The binder covers a patch on a bacterial DUF559 domain-containing protein, made up of one face of a helix, the strands and loops near the start of the chain, and a loop near its end.

The target's sequence is: MYHRIITNANDGHKCDSISEAIIDNWLSKNKIPHERNKSYPNSKHLADWILPEKNIFVEYFGLARDSKRYDETIKLKRNICRKSGIKLIEIYPENVYPVLSLDKILKRA

The binder is a nanobody of 115 residues, and it starts as: EVQLVESGGGLVQAGESLRLSCAASGSSGSPPFAGWYRQPPGKQREGVAAIISDDEIVYAESVKGRFAISKANAKNTVYLQMNSLRPEDTAVYYCKVFGKGGGYWGQGTQVTVSS

Backbone model:
Amino acid sequence: MYHRIITNANDGHKCDSISEAIIDNWLSKNKIPHERNKSYPNSKHLADWILPEKNIFVEYFGLARDSKRYDETIKLKRNICRKSGIKLIEIYPENVYPVLSLDKILKRA
Amino acid sequence: EVQLVESGGGLVQAGESLRLSCAASGSSGSPPFAGWYRQPPGKQREGVAAIISDDEIVYAESVKGRFAISKANAKNTVYLQMNSLRPEDTAVYYCKVFGKGGGYWGQGTQVTVSS
Repeated sequence: MYHRIITNANDGHKCDSISEAIIDNWLSKNKIPHERNKSYPNSKHLADWILPEKNIFVEYFGLARDSKRYDETIKLKRNICRKSGIKLIEIYPENVYPVLSLDKILKRA
Repeated sequence: EVQLVESGGGLVQAGESLRLSCAASGSSGSPPFAGWYRQPPGKQREGVAAIISDDEIVYAESVKGRFAISKANAKNTVYLQMNSLRPEDTAVYYCKVFGKGGGYWGQGTQVTVSS
């Protein structure tokens, strides 16, 4: 049924297609190679982006501090990256709004 | 506190155009982020278009090429020009701004596109 397409609408948290598009456009404008939908090691969680030349995962945590379950997932992703030697760059709403401020987070990666 | 009032919605036929306006009041300046979101019947609210940092525009893929977001020279008004409307565009349309005091939503304006 194509209404299962709602499961495509996001990770079950409203929306951040606009925020993710803003970040994706910033990465492209700054000519930073990136890929989407890469799996975490031994997990079904997907990273929002990976910077493949540097083995860096990048996540937009738009619902941080909105629910305990979401915050537990953040902790899980951090732990996976720490154990696997993967650098995790975390982007929060305050890095995107009111003014986009990704330079210090992403250009130093 | 910022208050947002959307206008310009209504009932139109498929293929027609509408222009939505979002007027902001009580603001301490032009907010750096302004965007349009919509909630189709029975669905979650989804992003449509946004201007951020006054120079970056993003669109949802489903509206790219048909919709255009803009700001007026008169500060604090954001527009959404909607061309080639389809029944799938039927939704309540909300504007959102994000400024120093946080994010603010309008009350919504209904857009209904009949075939």

Positions are counted straight along each chain, with no antibody numbering scheme. Every mutation is in the binder, and each variant is built on and compared with the baseline, the best design up to that point. All structures and binding effects here are computed, and only experiments could confirm them.

What does I to K at position 52, where the CDR2 isoleucine rests against the target's I22, do to binding? Predicted binding becomes much weaker, and the starting design remains the baseline. No reliable bound arrangement emerges for the variant. A likely reason is that lysine brings a charge to a hydrophobic spot with nothing to compensate it.

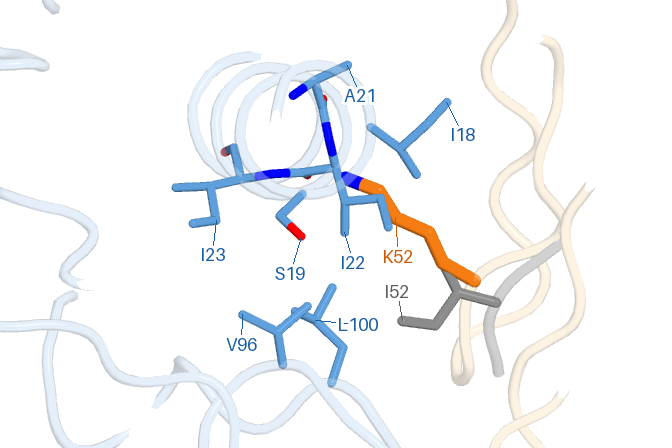
I to K at position 52, overlaid on the earlier pose near the target's I18, I22 and L100, with the old side chain gray, the new one orange and target residues blue. Dashes in these pictures mark polar contacts in a single prediction; the discussion ignores those that don't recur across predictions.

Are E to D at position 56 and Y to N at position 59 together enhancing, neutral or detrimental? E56 forms a salt bridge with the target's K29, while Y59 has no lasting contact. The pair is predicted to be enhancing, and both mutations enter the baseline. D56 keeps the salt bridge, and the backbone of N59 hydrogen-bonds to that of the target's N8. The binder's F33 gains contact with the target's I22, while its P32 loses the target's P98. The chains may settle together better, but neither mutation can be credited alone.

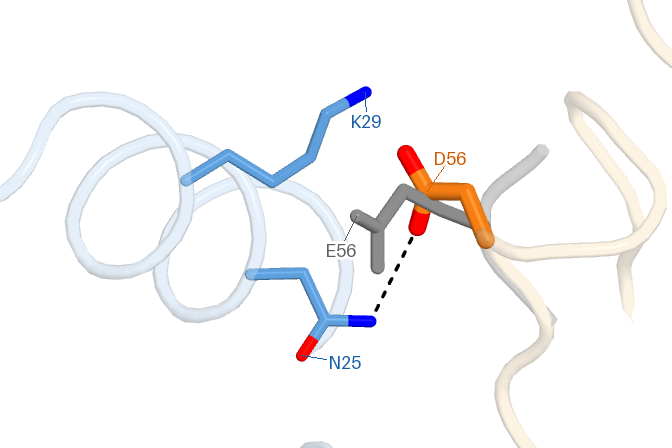
E to D at position 56 beside the target's N25 and K29, with the old binder overlaid on the new pose.

Would a variant with F to H at position 33, in CDR1, outcompete the baseline, whose phenylalanine lies against the target's I22 and Y97? No, it is predicted to lose. Histidine touches the target's V99 instead, and the binder's F98 loses contact with the target's P98. The smaller, more polar ring probably serves this hydrophobic surface less well.

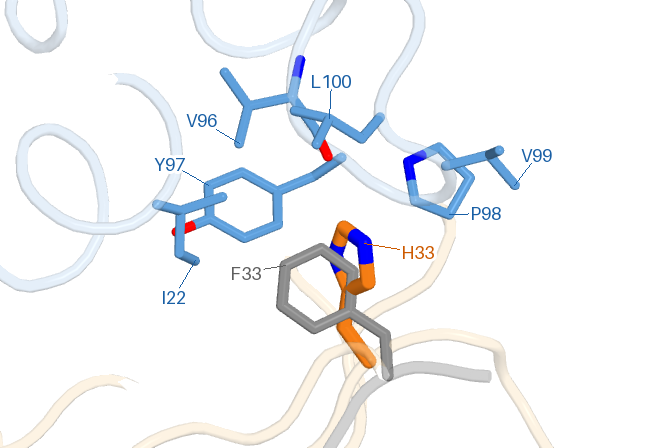
F to H at position 33, with the target's I22, Y97 and V99.

Do I to V at position 52 and V to W at position 58 weaken the interaction? In this baseline I52 only grazes the target's I22 and L100, while V58 nestles among its T7, I18, A21 and I22. Yes, the modelled interaction weakens, and neither mutation is kept. V52 meets the target's V96, and W58 loses A21 but hydrogen-bonds to the backbone of N8. The binder shifts, picking up contacts elsewhere but breaking the backbone hydrogen bonds from its N59 and E61 to the target's N8 and I6. Tryptophan's bulk may force the move, though the two mutations are not separated.

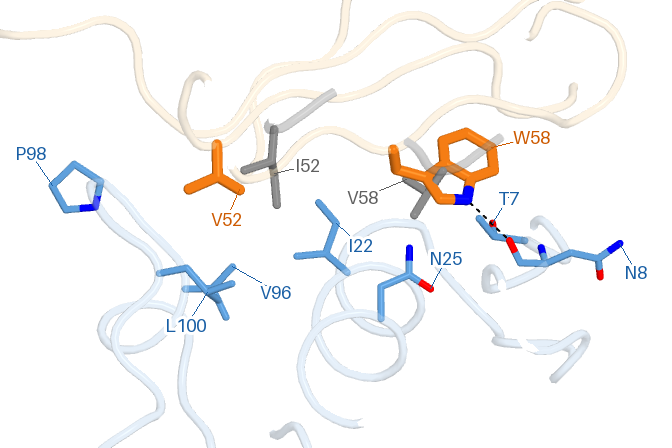
V to W at position 58 and I to V at position 52, with the target's T7, N8, I22 and V96.

How does binding respond to F to Y at position 98, a CDR3 residue that leans on the target's Y97 and P98? Predicted binding becomes stronger, and this variant becomes the baseline. Tyrosine keeps the same two partners, so the contacts do not explain the gain. Its hydroxyl may simply suit a partly exposed site.

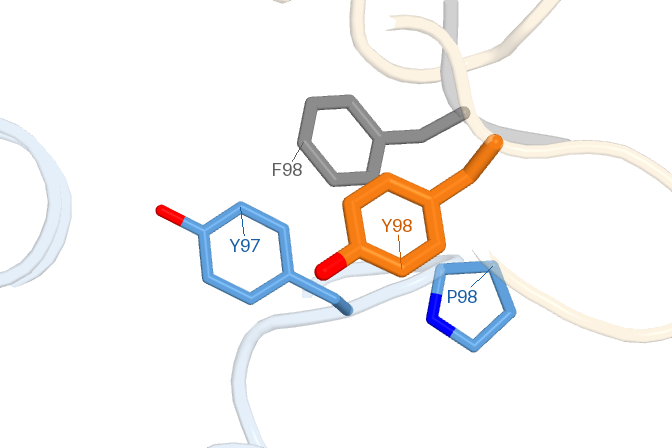
F to Y at position 98, with the target's Y97 and P98.

How should A to P at position 50, combined with D to L at position 55, be classed? A50 sits against the target's I18, and D55 brushes its N10. The combination is predicted to be strongly detrimental and is dropped. The variant finds no dependable placement on the target. Proline could distort the binder's strand, or leucine could be unsuited to a polar edge, and either might be responsible.

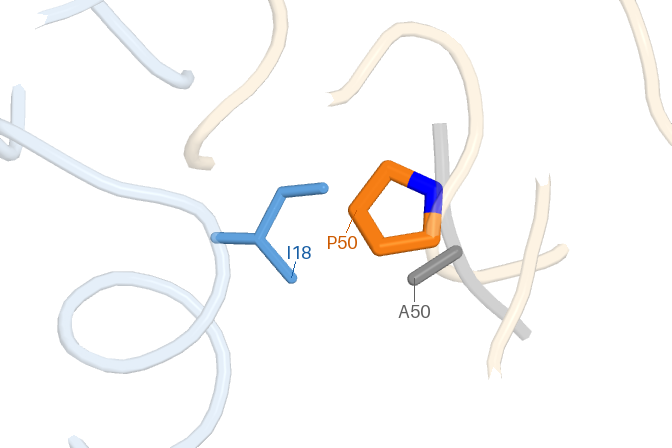
A to P at position 50, overlaid on the earlier pose beside the target's I18.

Would I to L at position 52, again at the contact with the target's I22, give a variant that beats the baseline? Yes, it is predicted to win, and the leucine is carried forward. L52 still rests on I22, and its neighbors gain contacts: the binder's D54 forms a salt bridge with the target's K29, while D56 hydrogen-bonds to N10 and presses against N25. Moving the side chain's branch away from the backbone may let the CDR2 loop seat better.

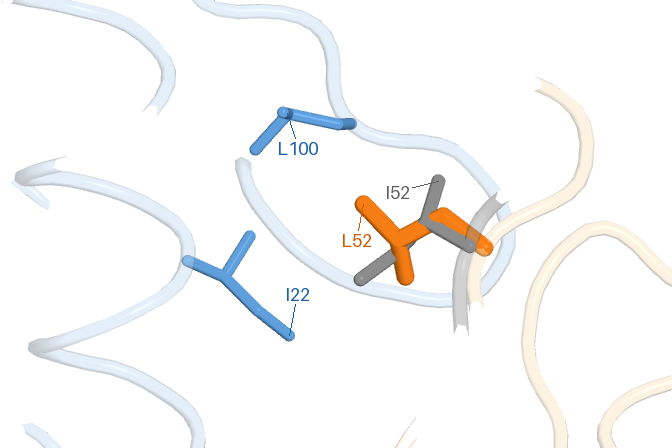
I to L at position 52, with the target's I22 and L100.

Is the interaction loosened by D to S at position 54 together with I to K at position 57? D54 pairs with the target's K29, and I57 only skims its N10 and N25. Yes, it is predicted to loosen greatly, and the baseline stands. S54 hardly reaches K29, K57 stays marginal, and the binder's D56 loses its hydrogen bonds to N10 and N25, despite new contacts near the start of the target's chain. Removing an acid and adding a base both plausibly disfavor a loop that faces a lysine.

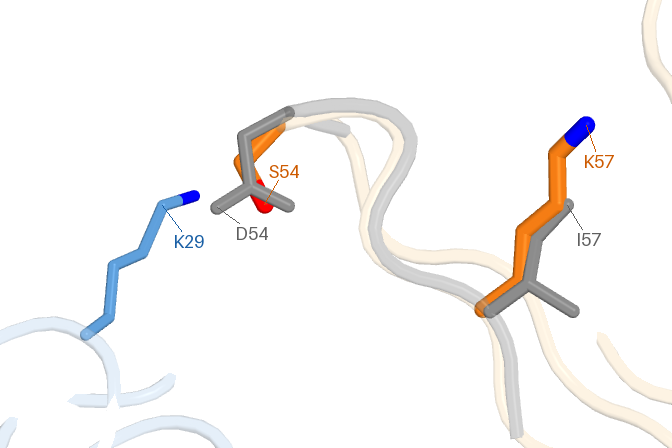
I to K at position 57 and D to S at position 54, with the target's K29.

What follows from F to M at position 33 and V to D at position 58? F33 covers the target's I18, I22 and Y97, and V58 touches its T7, I18, A21 and I22. Predicted binding becomes far weaker, so both are discarded. No trustworthy pose is found. Burying an aspartate against the hydrophobic helix face is probably costly, though losing the aromatic ring may also contribute.

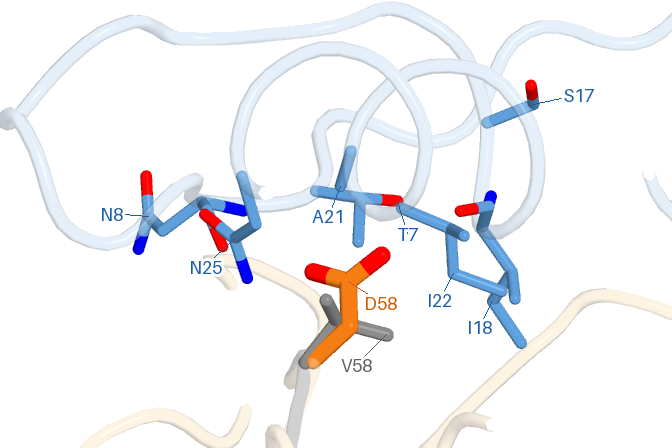
V to D at position 58, overlaid on the earlier pose among the target's T7, I18, A21 and I22.

Is D to E at position 56 enhancing, neutral or detrimental, given that the aspartate hydrogen-bonds to the target's N10 and N25 and pairs with its K29? It is predicted to be detrimental, and aspartate stays. Glutamate holds on to N25 and K29 but loses N10, while other binder residues gain contacts with the target's Y2 and H3. The charge is unchanged, so the extra length probably makes it harder to meet all three partners.

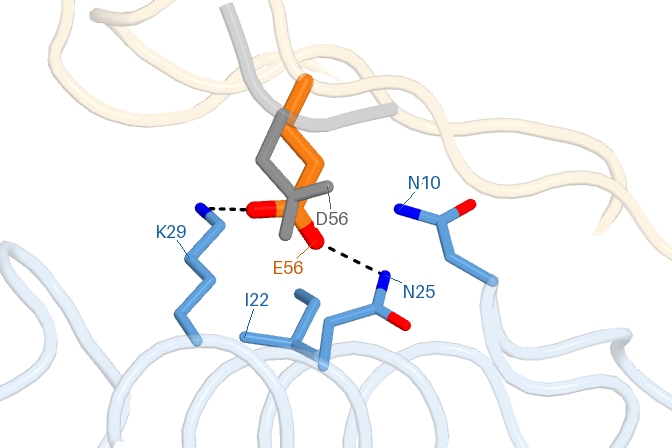
D to E at position 56, with the target's N10, N25 and K29.

Could L to F at position 52, replacing the leucine that lies on the target's I22, outcompete the baseline? No, it is predicted to lose by a wide margin. Phenylalanine keeps I22 and also reaches the target's Y97, V99 and L100. Touching more residues need not mean fitting better, and the rigid ring may crowd the space between the target's helix and loop.

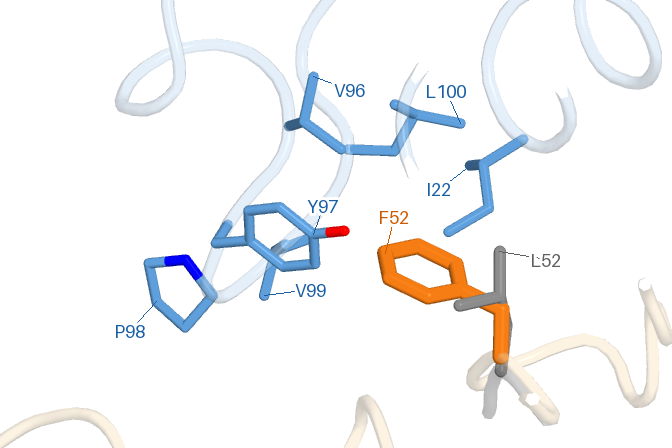
L to F at position 52, with the target's I22, Y97, V99 and L100.

Do D to S at position 56 and N to Q at position 59 weaken the interaction? D56 engages the target's N10, N25 and K29, and N59 bonds to its N8 through the backbone. Yes, the computed interaction weakens, and the pair is set aside. Q59 preserves the backbone bond, but S56 has no stable partner. The binder's V58 and K64 also lose the target's T7 and N8, respectively. The missing carboxylate is the likelier cause, although this variant does not isolate it.

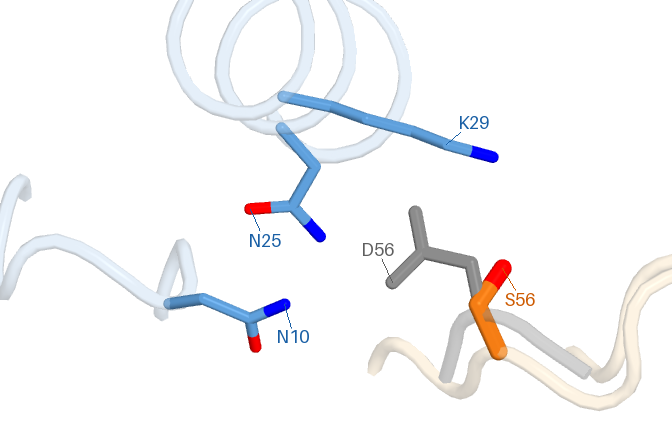
D to S at position 56, with the target's N10, N25 and K29.

What consequence does D to W at position 56 have, at that same junction of the target's N10, N25 and K29? Predicted binding becomes much weaker, and the baseline is unchanged. Tryptophan lies against the target's N25, W26 and K29, but the salt bridge and hydrogen bonds at this position are gone. Added surface apparently cannot replace those polar interactions.

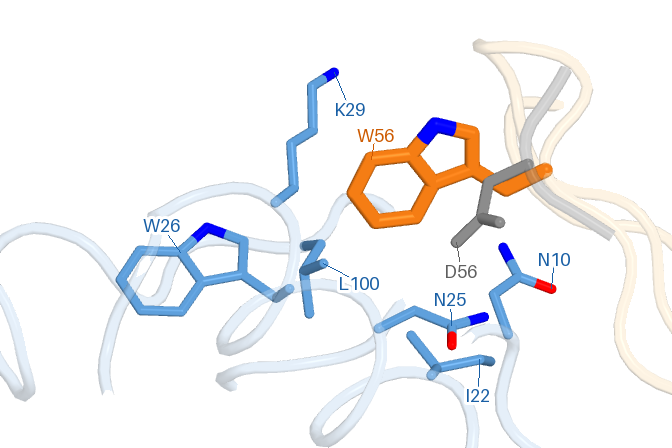
D to W at position 56, with the target's N10, N25, W26 and K29.

Which way does P to L at position 32 move affinity, where the CDR1 proline meets the target's P98 and V99? The predicted effect is detrimental, so proline is retained. Leucine touches the same two residues, leaving the contacts with no explanation to offer. Proline's rigidity may help hold the loop in shape.

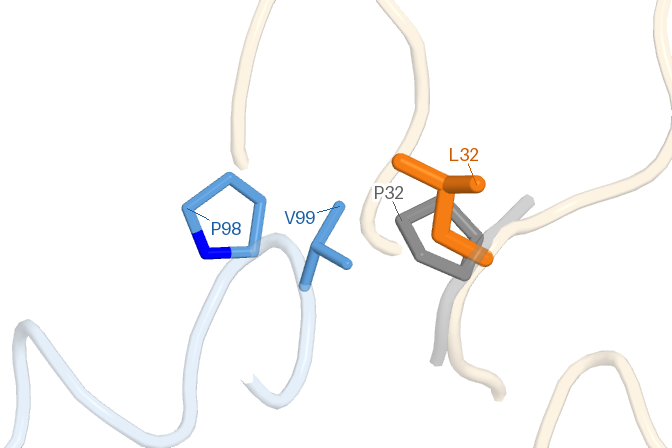
P to L at position 32, with the target's P98 and V99.

Would I to V at position 57, where isoleucine has only glancing contact with the target's N10 and N25, outcompete the baseline? Plausibly not, since the two are predicted to be evenly matched, and isoleucine stays. Valine is just as distant from both residues. Trimming a carbon from a side chain so peripheral probably changes little.

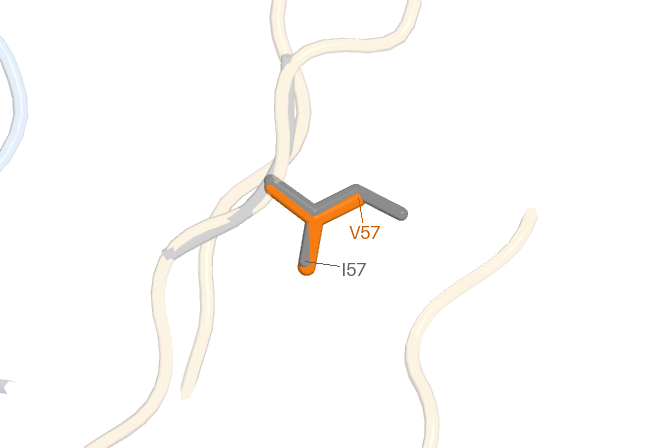
I to V at position 57, with no target residue near enough to be drawn.

Does A to Y at position 50, where alanine abuts the target's I18, weaken the interaction? Yes, the predicted weakening is severe, and the mutation is rejected. The variant has no convincing bound pose. There is probably too little room for an aromatic ring where the binder comes this close to the helix.

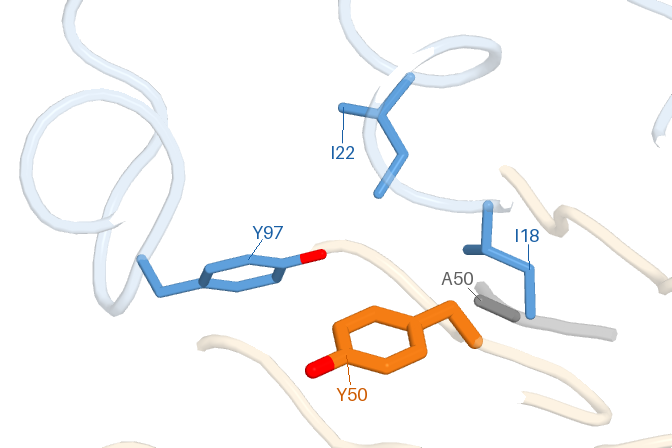
A to Y at position 50, overlaid on the earlier pose near the target's I18, I22 and Y97.

What happens to binding with V to L at position 58, where valine fits among the target's T7, I18, A21 and I22? It is predicted to become much weaker, so valine remains. Leucine loses I18, and the disruption spreads: the binder's F33, Y37 and D56 lose the target's I22, I18 and N10, respectively. One extra carbon and a different branch point seem enough to disturb a snug fit.

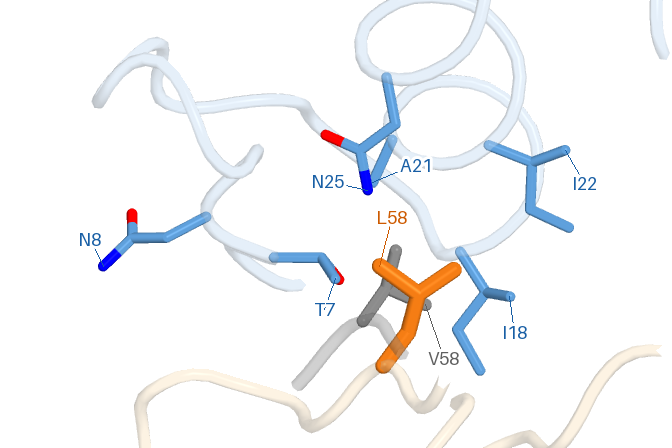
V to L at position 58, with the target's T7, I18, A21 and I22.

Do P to A at position 32 and D to E at position 56 count as enhancing, neutral or detrimental? P32 rests on the target's P98 and V99, while D56 links its N10, N25 and K29. They are predicted to be detrimental, and neither is adopted. A32 scarcely reaches its two partners, E56 again lacks the bond to N10, and the binder's K64 loses the target's N8. Glutamate already does worse on its own, so alanine's share is uncertain.

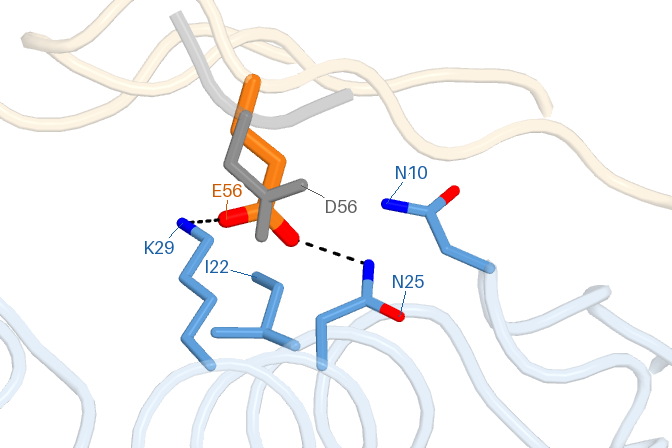
D to E at position 56, with the target's N10, I22, N25 and K29.

Would V to L at position 58 with N to S at position 59 win against the baseline? V58 contacts the target's T7, I18, A21 and I22, and N59 makes the backbone bond to its N8. No, the variant is predicted to fall far behind. L58 keeps only A21 and I22, S59 merely grazes T7 and lacks the backbone bond, and the binder's D56 loses both hydrogen bonds. Leucine alone gives a large predicted loss, so it may account for much of this one.

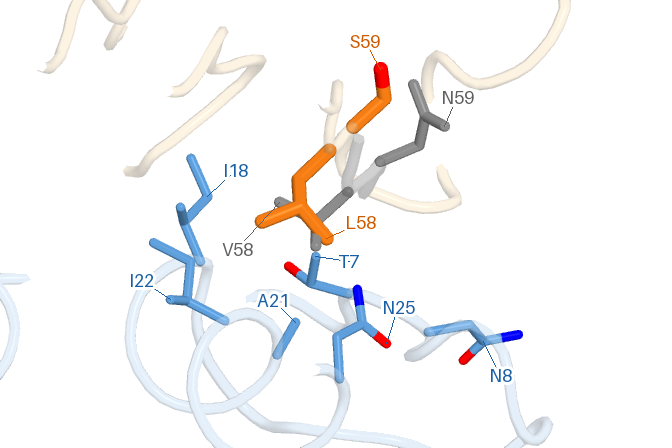
V to L at position 58 and N to S at position 59, with the target's T7, N8, I18 and I22.

The best design overall carries I to L at position 52, E to D at position 56, Y to N at position 59 and F to Y at position 98. It is predicted to bind far better than the starting design, with a confidently modelled interface.

Its sequence is: EVQLVESGGGLVQAGESLRLSCAASGSSGSPPFAGWYRQPPGKQREGVAAILSDDDIVNAESVKGRFAISKANAKNTVYLQMNSLRPEDTAVYYCKVYGKGGGYWGQGTQVTVSS

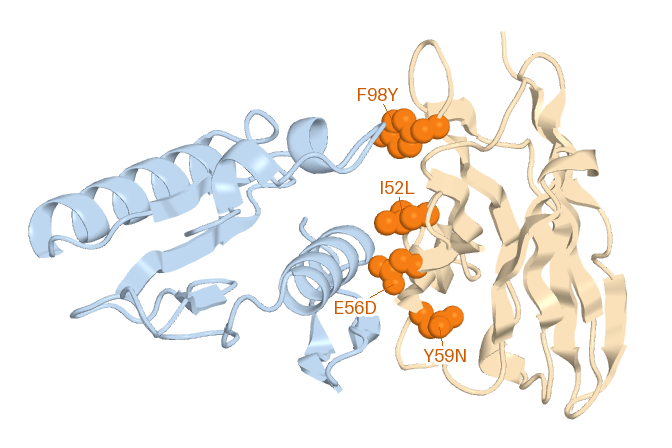
The whole final complex, with the target pale blue, the binder pale orange and the side chains that differ from the start as orange spheres.

What, then, does this target want from a binder? The predictions favor closely sized hydrophobic side chains over its I18, A21 and I22: alanine at binder position 50, leucine at 52, valine at 58 and phenylalanine at 33, supported by the framework's Y37. Against the target's loop from Y97 to V99, they favor proline at position 32 and tyrosine at 98.

At the polar edge, they favor aspartates at binder positions 54 and 56 facing the target's K29, with D56 also reaching N10 and N25. The binder's N59 and E61 make backbone hydrogen bonds to the target's N8 and I6, and E61 adds a salt bridge to K14. Position 57 tolerates isoleucine or valine.

The predictions argue against charges in the hydrophobic center, larger side chains at positions 50, 52 and 58, and lengthening or removing the acid at 56. On this surface, they favor a precise fit over a longer list of contacts.